# Tuning a nanobody against an integrase DNA-binding domain

The target was an integrase arm-type DNA-binding domain-containing protein from Gammaproteobacteria, or possibly one domain of it.

Target sequence: MEKRFKFTTTKIASLPPNDPDSRSTEAEYSCSELSGFKILVGKNGRKKWLVRYTLNGKKGSASLGIFPALLRNSMEL

The binder was a nanobody, numbered here sequentially along its chain rather than by an antibody scheme.

Starting sequence: QLQLVESGGGLVQAGGSMRLSCAASGFAFDVYVGWHRQAPGKQRELVAKIFVGRPSYDDSVKGRFTISRDNTKNTVYLQMNSLKVEDTAVYYCAAYAITEDDIGWYWGQGTQVTVSS

Folding the sequences together gives this model.
Amino acid sequence: MEKRFKFTTTKIASLPPNDPDSRSTEAEYSCSELSGFKILVGKNGRKKWLVRYTLNGKKGSASLGIFPALLRNSMEL
Amino acid sequence: QLQLVESGGGLVQAGGSMRLSCAASGFAFDVYVGWHRQAPGKQRELVAKIFVGRPSYDDSVKGRFTISRDNTKNTVYLQMNSLKVEDTAVYYCAAYAITEDDIGWYWGQGTQVTVSS
Repeated sequence: MEKRFKFTTTKIASLPPNDPDSRSTEAEYSCSELSGFKILVGKNGRKKWLVRYTLNGKKGSASLGIFPALLRNSMEL
Repeated sequence: QLQLVESGGGLVQAGGSMRLSCAASGFAFDVYVGWHRQAPGKQRELVAKIFVGRPSYDDSVKGRFTISRDNTKNTVYLQMNSLKVEDTAVYYCAAYAITEDDIGWYWGQGTQVTVSS
């Protein structure tokens, strides 16, 4: 499974749970269309939106919610 | 119906001000939204963006343009001050968005900004 691909709902939904024997809590997949945009898949299969960025030379990240929804102040469902 | 609609363009004298609006239907501006512009005979260029809540600007507009977001109206603005003839272009709103059906880039149809000397 490629770790960098064009994100689609179908492909993300089909991503396997992270290997239970992995030292990493989550498997990280990168969006090919927007640098820094990620989906993280836990050992229970939970999928989390994340952005990794560099601002003024410092690295950071922001969680954007749980797939398929985004965490936001005014998002309507 | 997933769409971006720009408004607010028009004719303005050099030194003047103008505010562009970009309203989204069917998705939110949580990941990426930006203003791009294309002048006649030139390639489209990024002017300003908000990426995960963080604004940034092309050097040519720093200090003159401000991008902002009003989440209650699901609208992004570009406040353009101290306008120059060189700012004349079609201005496009672009977003990278996640919807229930799709993930990808969305573009508006553009709004003309003409700065006269």

The site on the target combined hydrophobic strand residues, including F37, W49, V51, Y53 and L55, with loops carrying F7, E33, L34, L70 and R72. The nanobody met it with all three binding loops, CDR1, CDR2 and CDR3.

Each step mutated the best design so far, called the baseline, and was compared with it. All structures and outcomes here were computed, with no binding measurements behind them.

## Step 1: Y96H and D101Q

In CDR3, Y96 lay against target C31, E33, L34 and F37 and hydrogen-bonded to E33, while binder D101 grazed target T9. The pair scored level with the baseline and was not kept. Histidine preserved the hydrogen bond and the L34 and F37 contacts in a shifted pose, so it may have covered much of tyrosine's role.

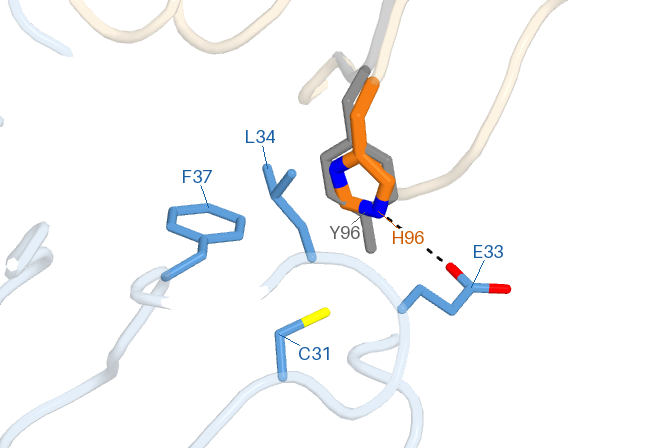
Y96H beside target C31, E33, L34 and F37, with the old side chain gray, the new one orange and target residues blue. Only one of the repeated predictions is pictured each time, with dashes for its possible hydrogen bonds; only those that persist from model to model count as bonds in the text.

## Step 2: Y96F

This mutation removed the hydroxyl from the binder tyrosine that hydrogen-bonded to target E33. It outperformed the starting design in silico and became the baseline. F96 still rested on target E33, L34 and F37, although the hydrogen bond was gone and binder V31 left F37. A nonpolar ring probably suited this largely greasy patch.

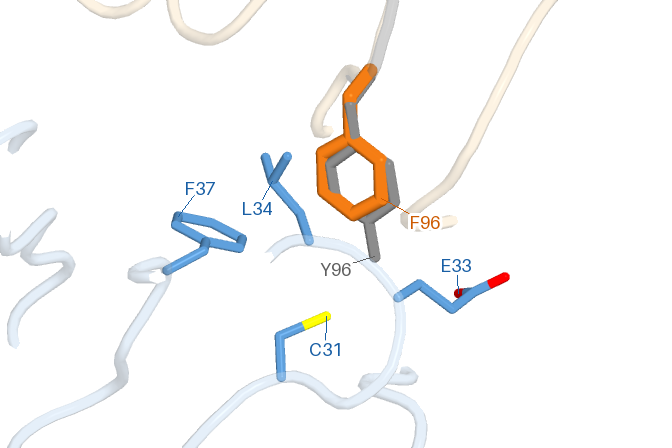
Y96F with target C31, E33, L34 and F37.

## Step 3: G104L

G104 in CDR3 only brushed target E33. Leucine there was predicted to be severely damaging, and the complex could not be modelled with confidence. Glycine's faint contact does not explain so large a loss.

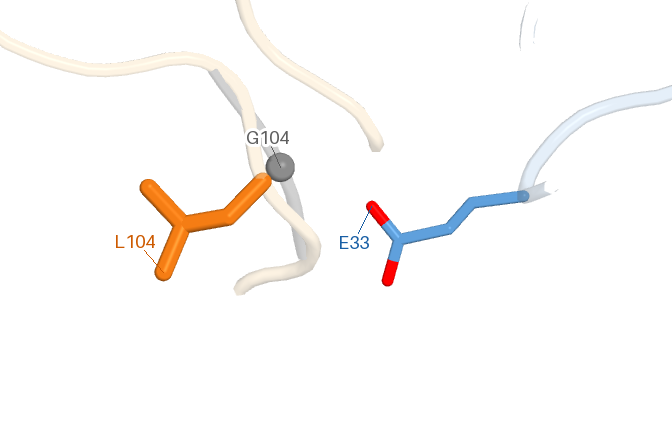
G104L next to target E33.

## Step 4: I103V

Binder I103 nestled against target F7, T8 and W49. Shortened to valine, it scored below the baseline. The pose moved, and V103 held F7 and W49 but lost T8, suggesting that isoleucine's extra carbon helped fill this spot.

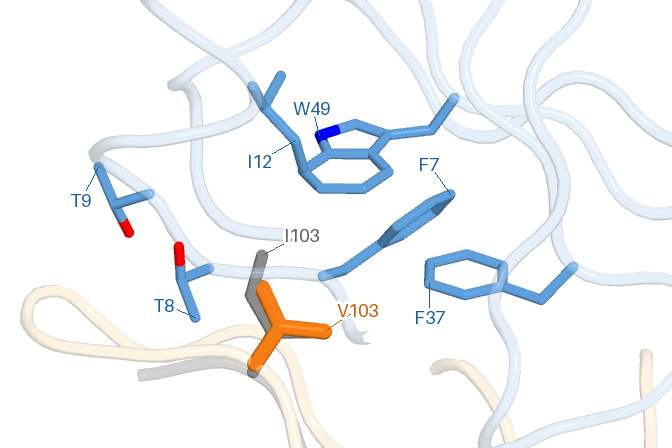
I103V among target F7, T8, F37 and W49.

## Step 5: D30T

In the baseline, D30 of CDR1 made only glancing contact with target L64 and R72. Threonine was predicted to be tolerated but brought no gain, so it was dropped. The pose shifted and T30 found no lasting partner. Removing the negative charge was apparently not enough to help.

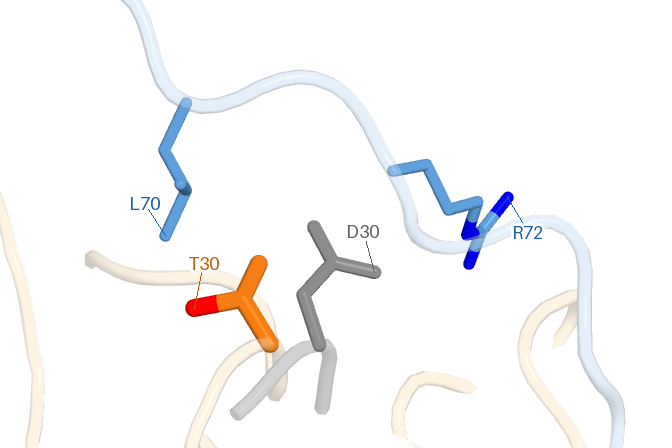
D30T near target L70 and R72.

## Step 6: D30I and R54I

Two charged binder residues became isoleucine: D30, at the edge of target L64 and R72, and R54 in CDR2, which leaned on target L55. The modelled interaction got much stronger, and both mutations entered the baseline.

I30 settled against S74 and M75 in the target's C-terminal tail, and I54 against target Y53 and L55. Binder A24, F29 and V31 also picked up target M75, L64 and L34, respectively. Broader hydrophobic packing is the likely reason, though this step could not divide the credit between the mutations.

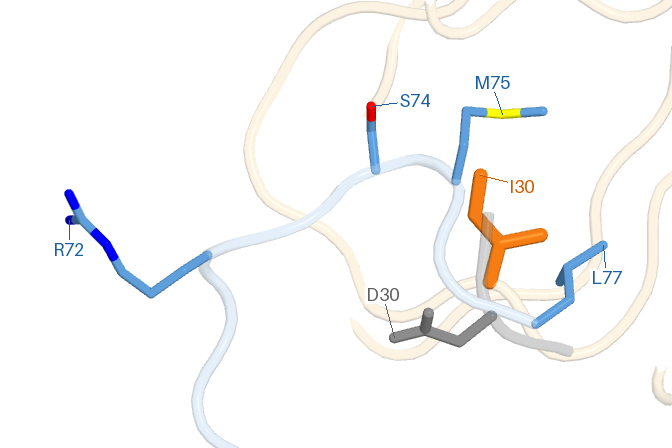
D30I with target R72, S74, M75 and L77.

## Step 7: G26P, V52D and F96L

Binder G26 skimmed target S74, V52 sat on target V51 and Y53, and F96 covered target C31, E33, L34 and F37. The triple mutant scored far below the baseline and gave no reliable pose. A carboxylate facing nonpolar surface, a lost aromatic ring or a proline constraining CDR1 could each have been responsible.

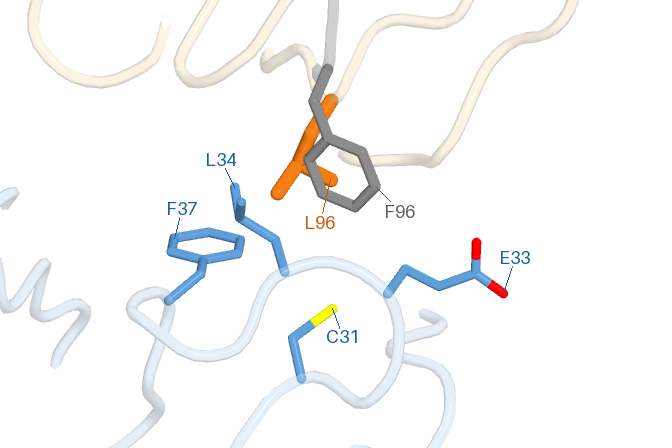
F96L beside target C31, E33, L34 and F37.

## Step 8: F27R and F96H

F27 in CDR1 lightly touched target L71 and R72, while binder F96 occupied the patch around target L34 and F37. The modelled interaction was essentially unchanged, and the baseline stayed.

R27 lay along target L71 and hydrogen-bonded to the R72 backbone. H96 bonded to target E33 and retained L34 and F37. Histidine again looked workable at 96, although a gain at one position could have masked a loss at the other.

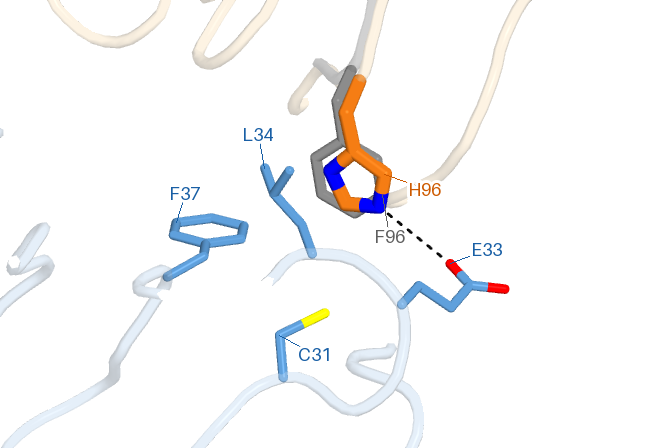
F96H with target C31, E33, L34 and F37.

## Step 9: G26H and W105R

Binder G26 had scant contact with target S74, whereas W105 in CDR3 pressed on target E33 and L34 and hydrogen-bonded to the E33 backbone. This pair underperformed heavily in silico.

R105 kept the backbone bond but lost the packing, and H26 had no stable partner. Binder A24, I30 and N74 all let go of target M75. Either the missing tryptophan ring or the loosened hold on the tail might explain the drop.

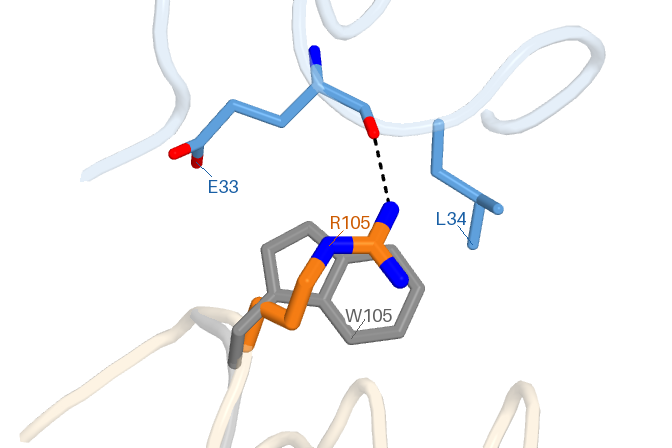
W105R next to target E33 and L34.

## Step 10: G26Y, V31R and I103E

Besides G26, near target S74, this step changed two well-packed binder residues: V31, on target L34, F37 and L64, and I103, on target F7, T8 and W49. The combination was predicted to be highly damaging, with no dependable binding mode. Burying charges in hydrophobic patches is costly and is a plausible cause, though the tyrosine may also have contributed.

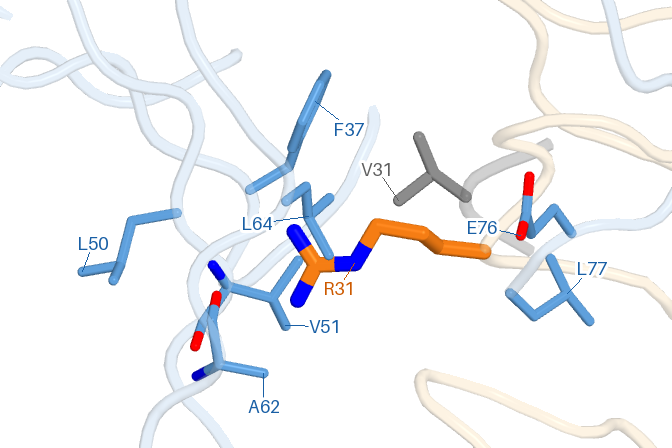
V31R laid onto the earlier design's pose, near target F37, V51, A62 and L64.

## Step 11: F51L, E100H and G104R

F51 in CDR2 contacted target L34 and V51. In CDR3, E100 just reached target L71, and G104 had no consistent contact. Together the mutations were predicted to be advantageous, and all three were carried forward.

Binder L51 kept target V51, H100 packed against target L71, and V52 gained target L64. These changes may have outweighed lost contacts, such as that between binder I103 and target W49, but no single mutation can be credited. R104 did not steadily engage the target. Its acceptance suggests that the trouble with leucine in step 3 was not a strict need for glycine.

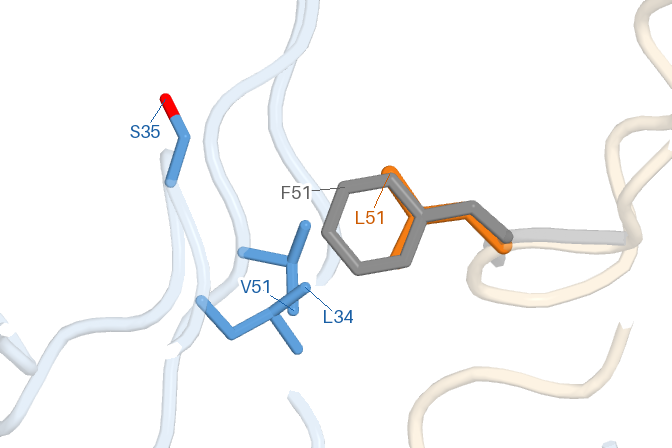
F51L with target L34, S35 and V51.

## Step 12: F27W

Binder F27 now rested on target N73. Tryptophan scored about even with the baseline and was not adopted. The larger ring spread over target L71, S74 and M75 while binder A24 lost M75, so it seems to have traded contacts without a net benefit.

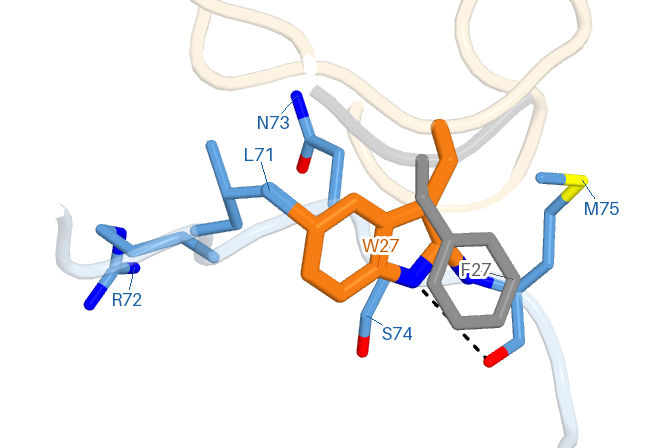
F27W alongside target L71 through M75.

## Step 13: Y32V and I50P

Y32 in CDR1 lay against target L34, and I50 in CDR2 made no regular contact with the target. With both changed, the modelled interaction got much weaker.

V32 still reached L34, but binder A24, V31 and H100 lost target M75, L64 and L71, respectively. Proline restricts the backbone and removes a hydrogen-bond donor, so it may have disturbed the support for the loops. The smaller side chain at 32 could also have mattered.

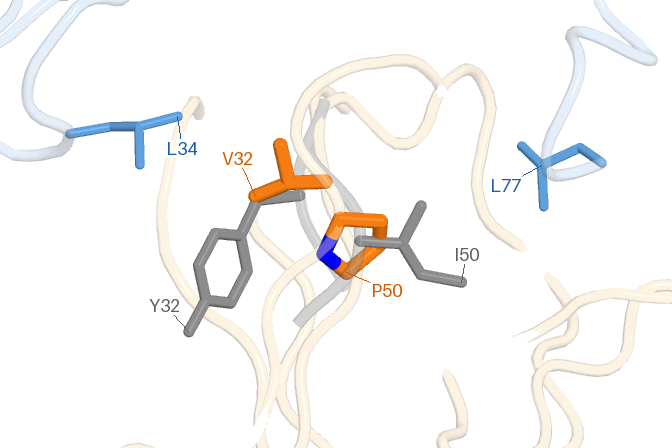
Y32V and I50P with target L34 and L77.

## Step 14: I103H

Binder I103 was seated on target F7 and T8. Histidine scored far below it, and no trustworthy pose emerged. Together with the valine result, this suggests a preference for a nonpolar side chain of isoleucine's size, which a flat, polar ring would imitate poorly.

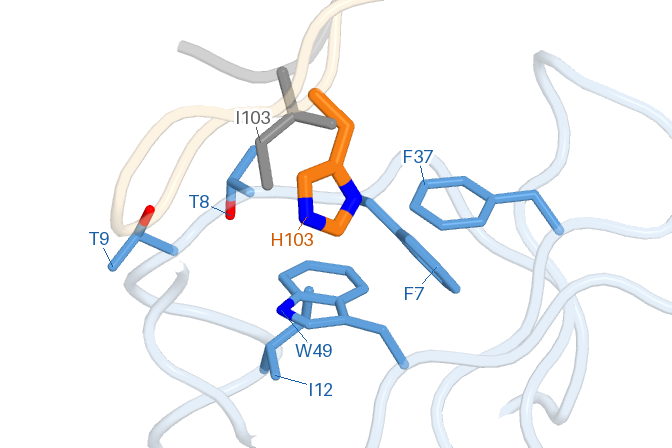
I103H overlaid on the earlier design's pose, among target F7, T8, F37 and W49.

## Step 15: A28D

A28 in CDR1 sat at the fringe of target L71, R72 and S74. Aspartate underperformed in silico. D28 touched L71 but formed no salt bridge with R72, and binder A24, V31 and H100 lost contacts with target M75, L64 and L71. Accommodating the charge may have unsettled the surrounding packing.

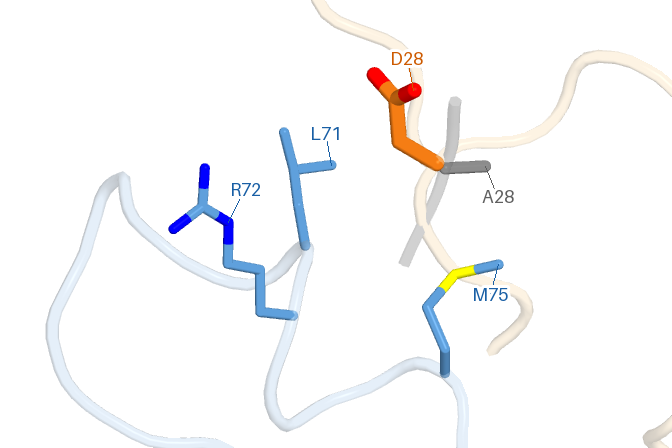
A28D near target L71, R72 and M75.

## Step 16: G53Y

G53 in CDR2 grazed L77, the target's last residue. Tyrosine was predicted to be strongly damaging. The new ring and binder V52 both reached L77, but binder I30 lost its contact there, and framework R69 lost its hydrogen bond to the L77 backbone. The bulky ring probably disrupted a more favorable arrangement of the tail.

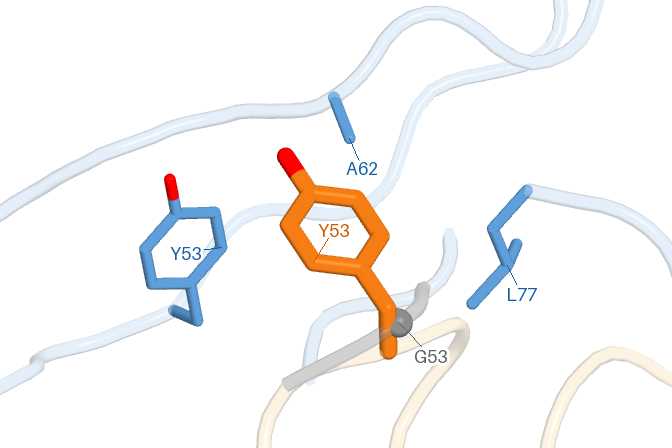
Binder G53Y with target Y53, A62 and L77.

## Step 17: V33I and I54R

Binder V33 contacted target L77, and I54 lay across target Y53 and L55. The pair was predicted to be tolerated, without displacing the baseline.

I33 only skimmed target M75, while the restored arginine packed against target Y53 and hydrogen-bonded to it. Position 54 therefore seemed to accept either chemistry. That hints that D30I mattered more in step 6, although the background had changed and V33I clouds the comparison.

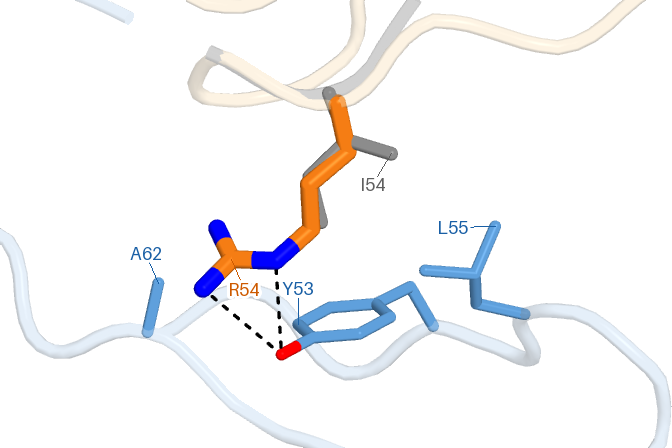
I54R beside target Y53, L55 and A62.

## Step 18: I98Y

I98 in CDR3 fitted against target W49 and A69. The tyrosine variant underperformed by a wide margin in silico and could not be placed reliably on the target. Its long, rigid side chain and polar tip may not have fitted the space that isoleucine occupied.

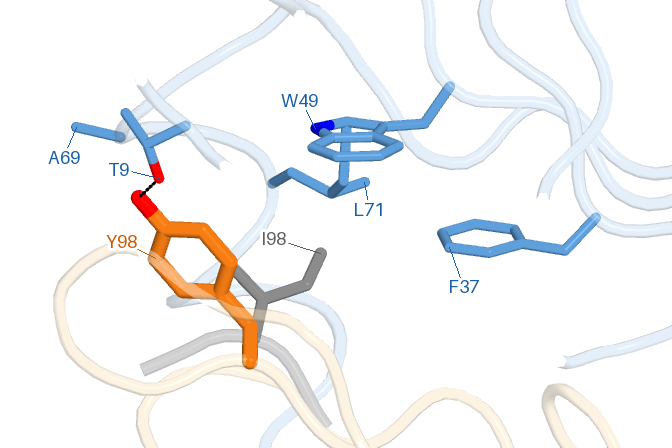
I98Y among target F37, W49, A69 and L71.

## Step 19: V33F and H100T

Binder V33 touched target L77, and H100 leaned on target L71. This variant scored below the baseline. F33 had no persistent target contact, T100 merely brushed target L70, and binder A24 and I30 lost target M75 and L77, respectively. A looser fit along the tail is a plausible cause, and either mutation could have produced it.

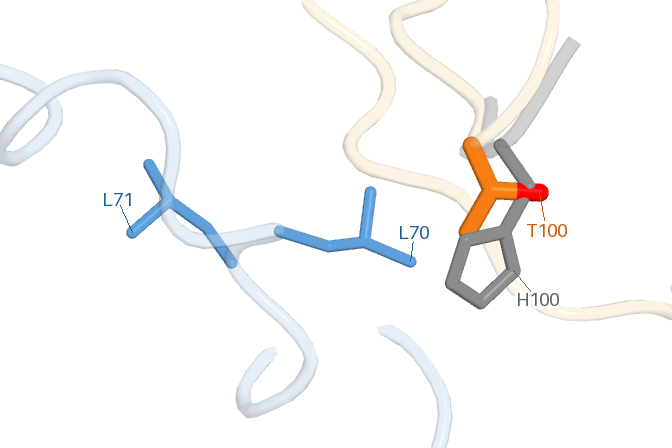
H100T next to target L70 and L71.

## The final design

The best design was the baseline set in step 11, carrying D30I, F51L, R54I, Y96F, E100H and G104R. It far outperformed the starting nanobody in silico, and its interface was predicted with confidence.

Final sequence: QLQLVESGGGLVQAGGSMRLSCAASGFAFIVYVGWHRQAPGKQRELVAKILVGIPSYDDSVKGRFTISRDNTKNTVYLQMNSLKVEDTAVYYCAAFAITHDDIRWYWGQGTQVTVSS

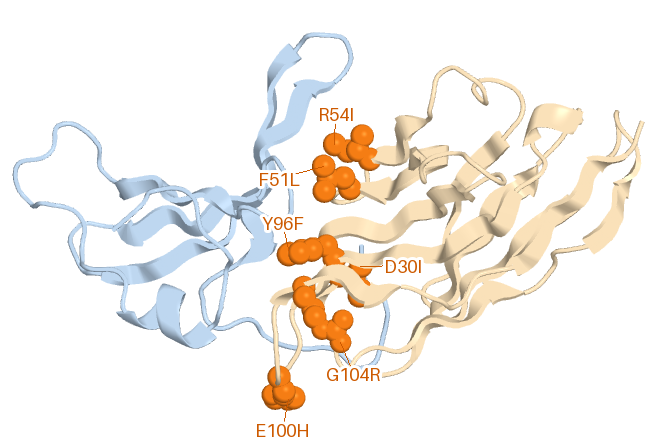
The whole final complex, with the target pale blue, the binder pale orange and side chains that differ from the start as orange spheres.

## What this target wants from a binder

The predictions favored a broad, mostly hydrophobic interface. Binder V31 and F96 covered target L34 and F37, with Y32 and W105 also on L34. Phenylalanine scored above tyrosine at 96, and histidine was tolerated in paired mutations. Isoleucine was the preferred side chain among those tried at binder 98, facing target W49 and A69, and at 103, facing target F7 and T8.

The models also favored holding the target's tail, with binder A24, I30 and V33 around M75 and L77, and binder R69 bonded to the L77 backbone. In CDR2, aliphatic residues at 51, 52 and 54 matched the target's strands, though arginine also appeared acceptable at 54. Binder position 27 accommodated varied large side chains.

The predictions argued against shrinking binder 103 or making it polar, and against tyrosine at 53 or 98, aspartate at 28 and leucine at 104. Charges at 31, 52 or 105 and prolines at 26 or 50 also deserve caution, although they appeared only alongside other mutations. A new contact was not enough by itself, since several variants gained one while giving up packing elsewhere and scored no higher.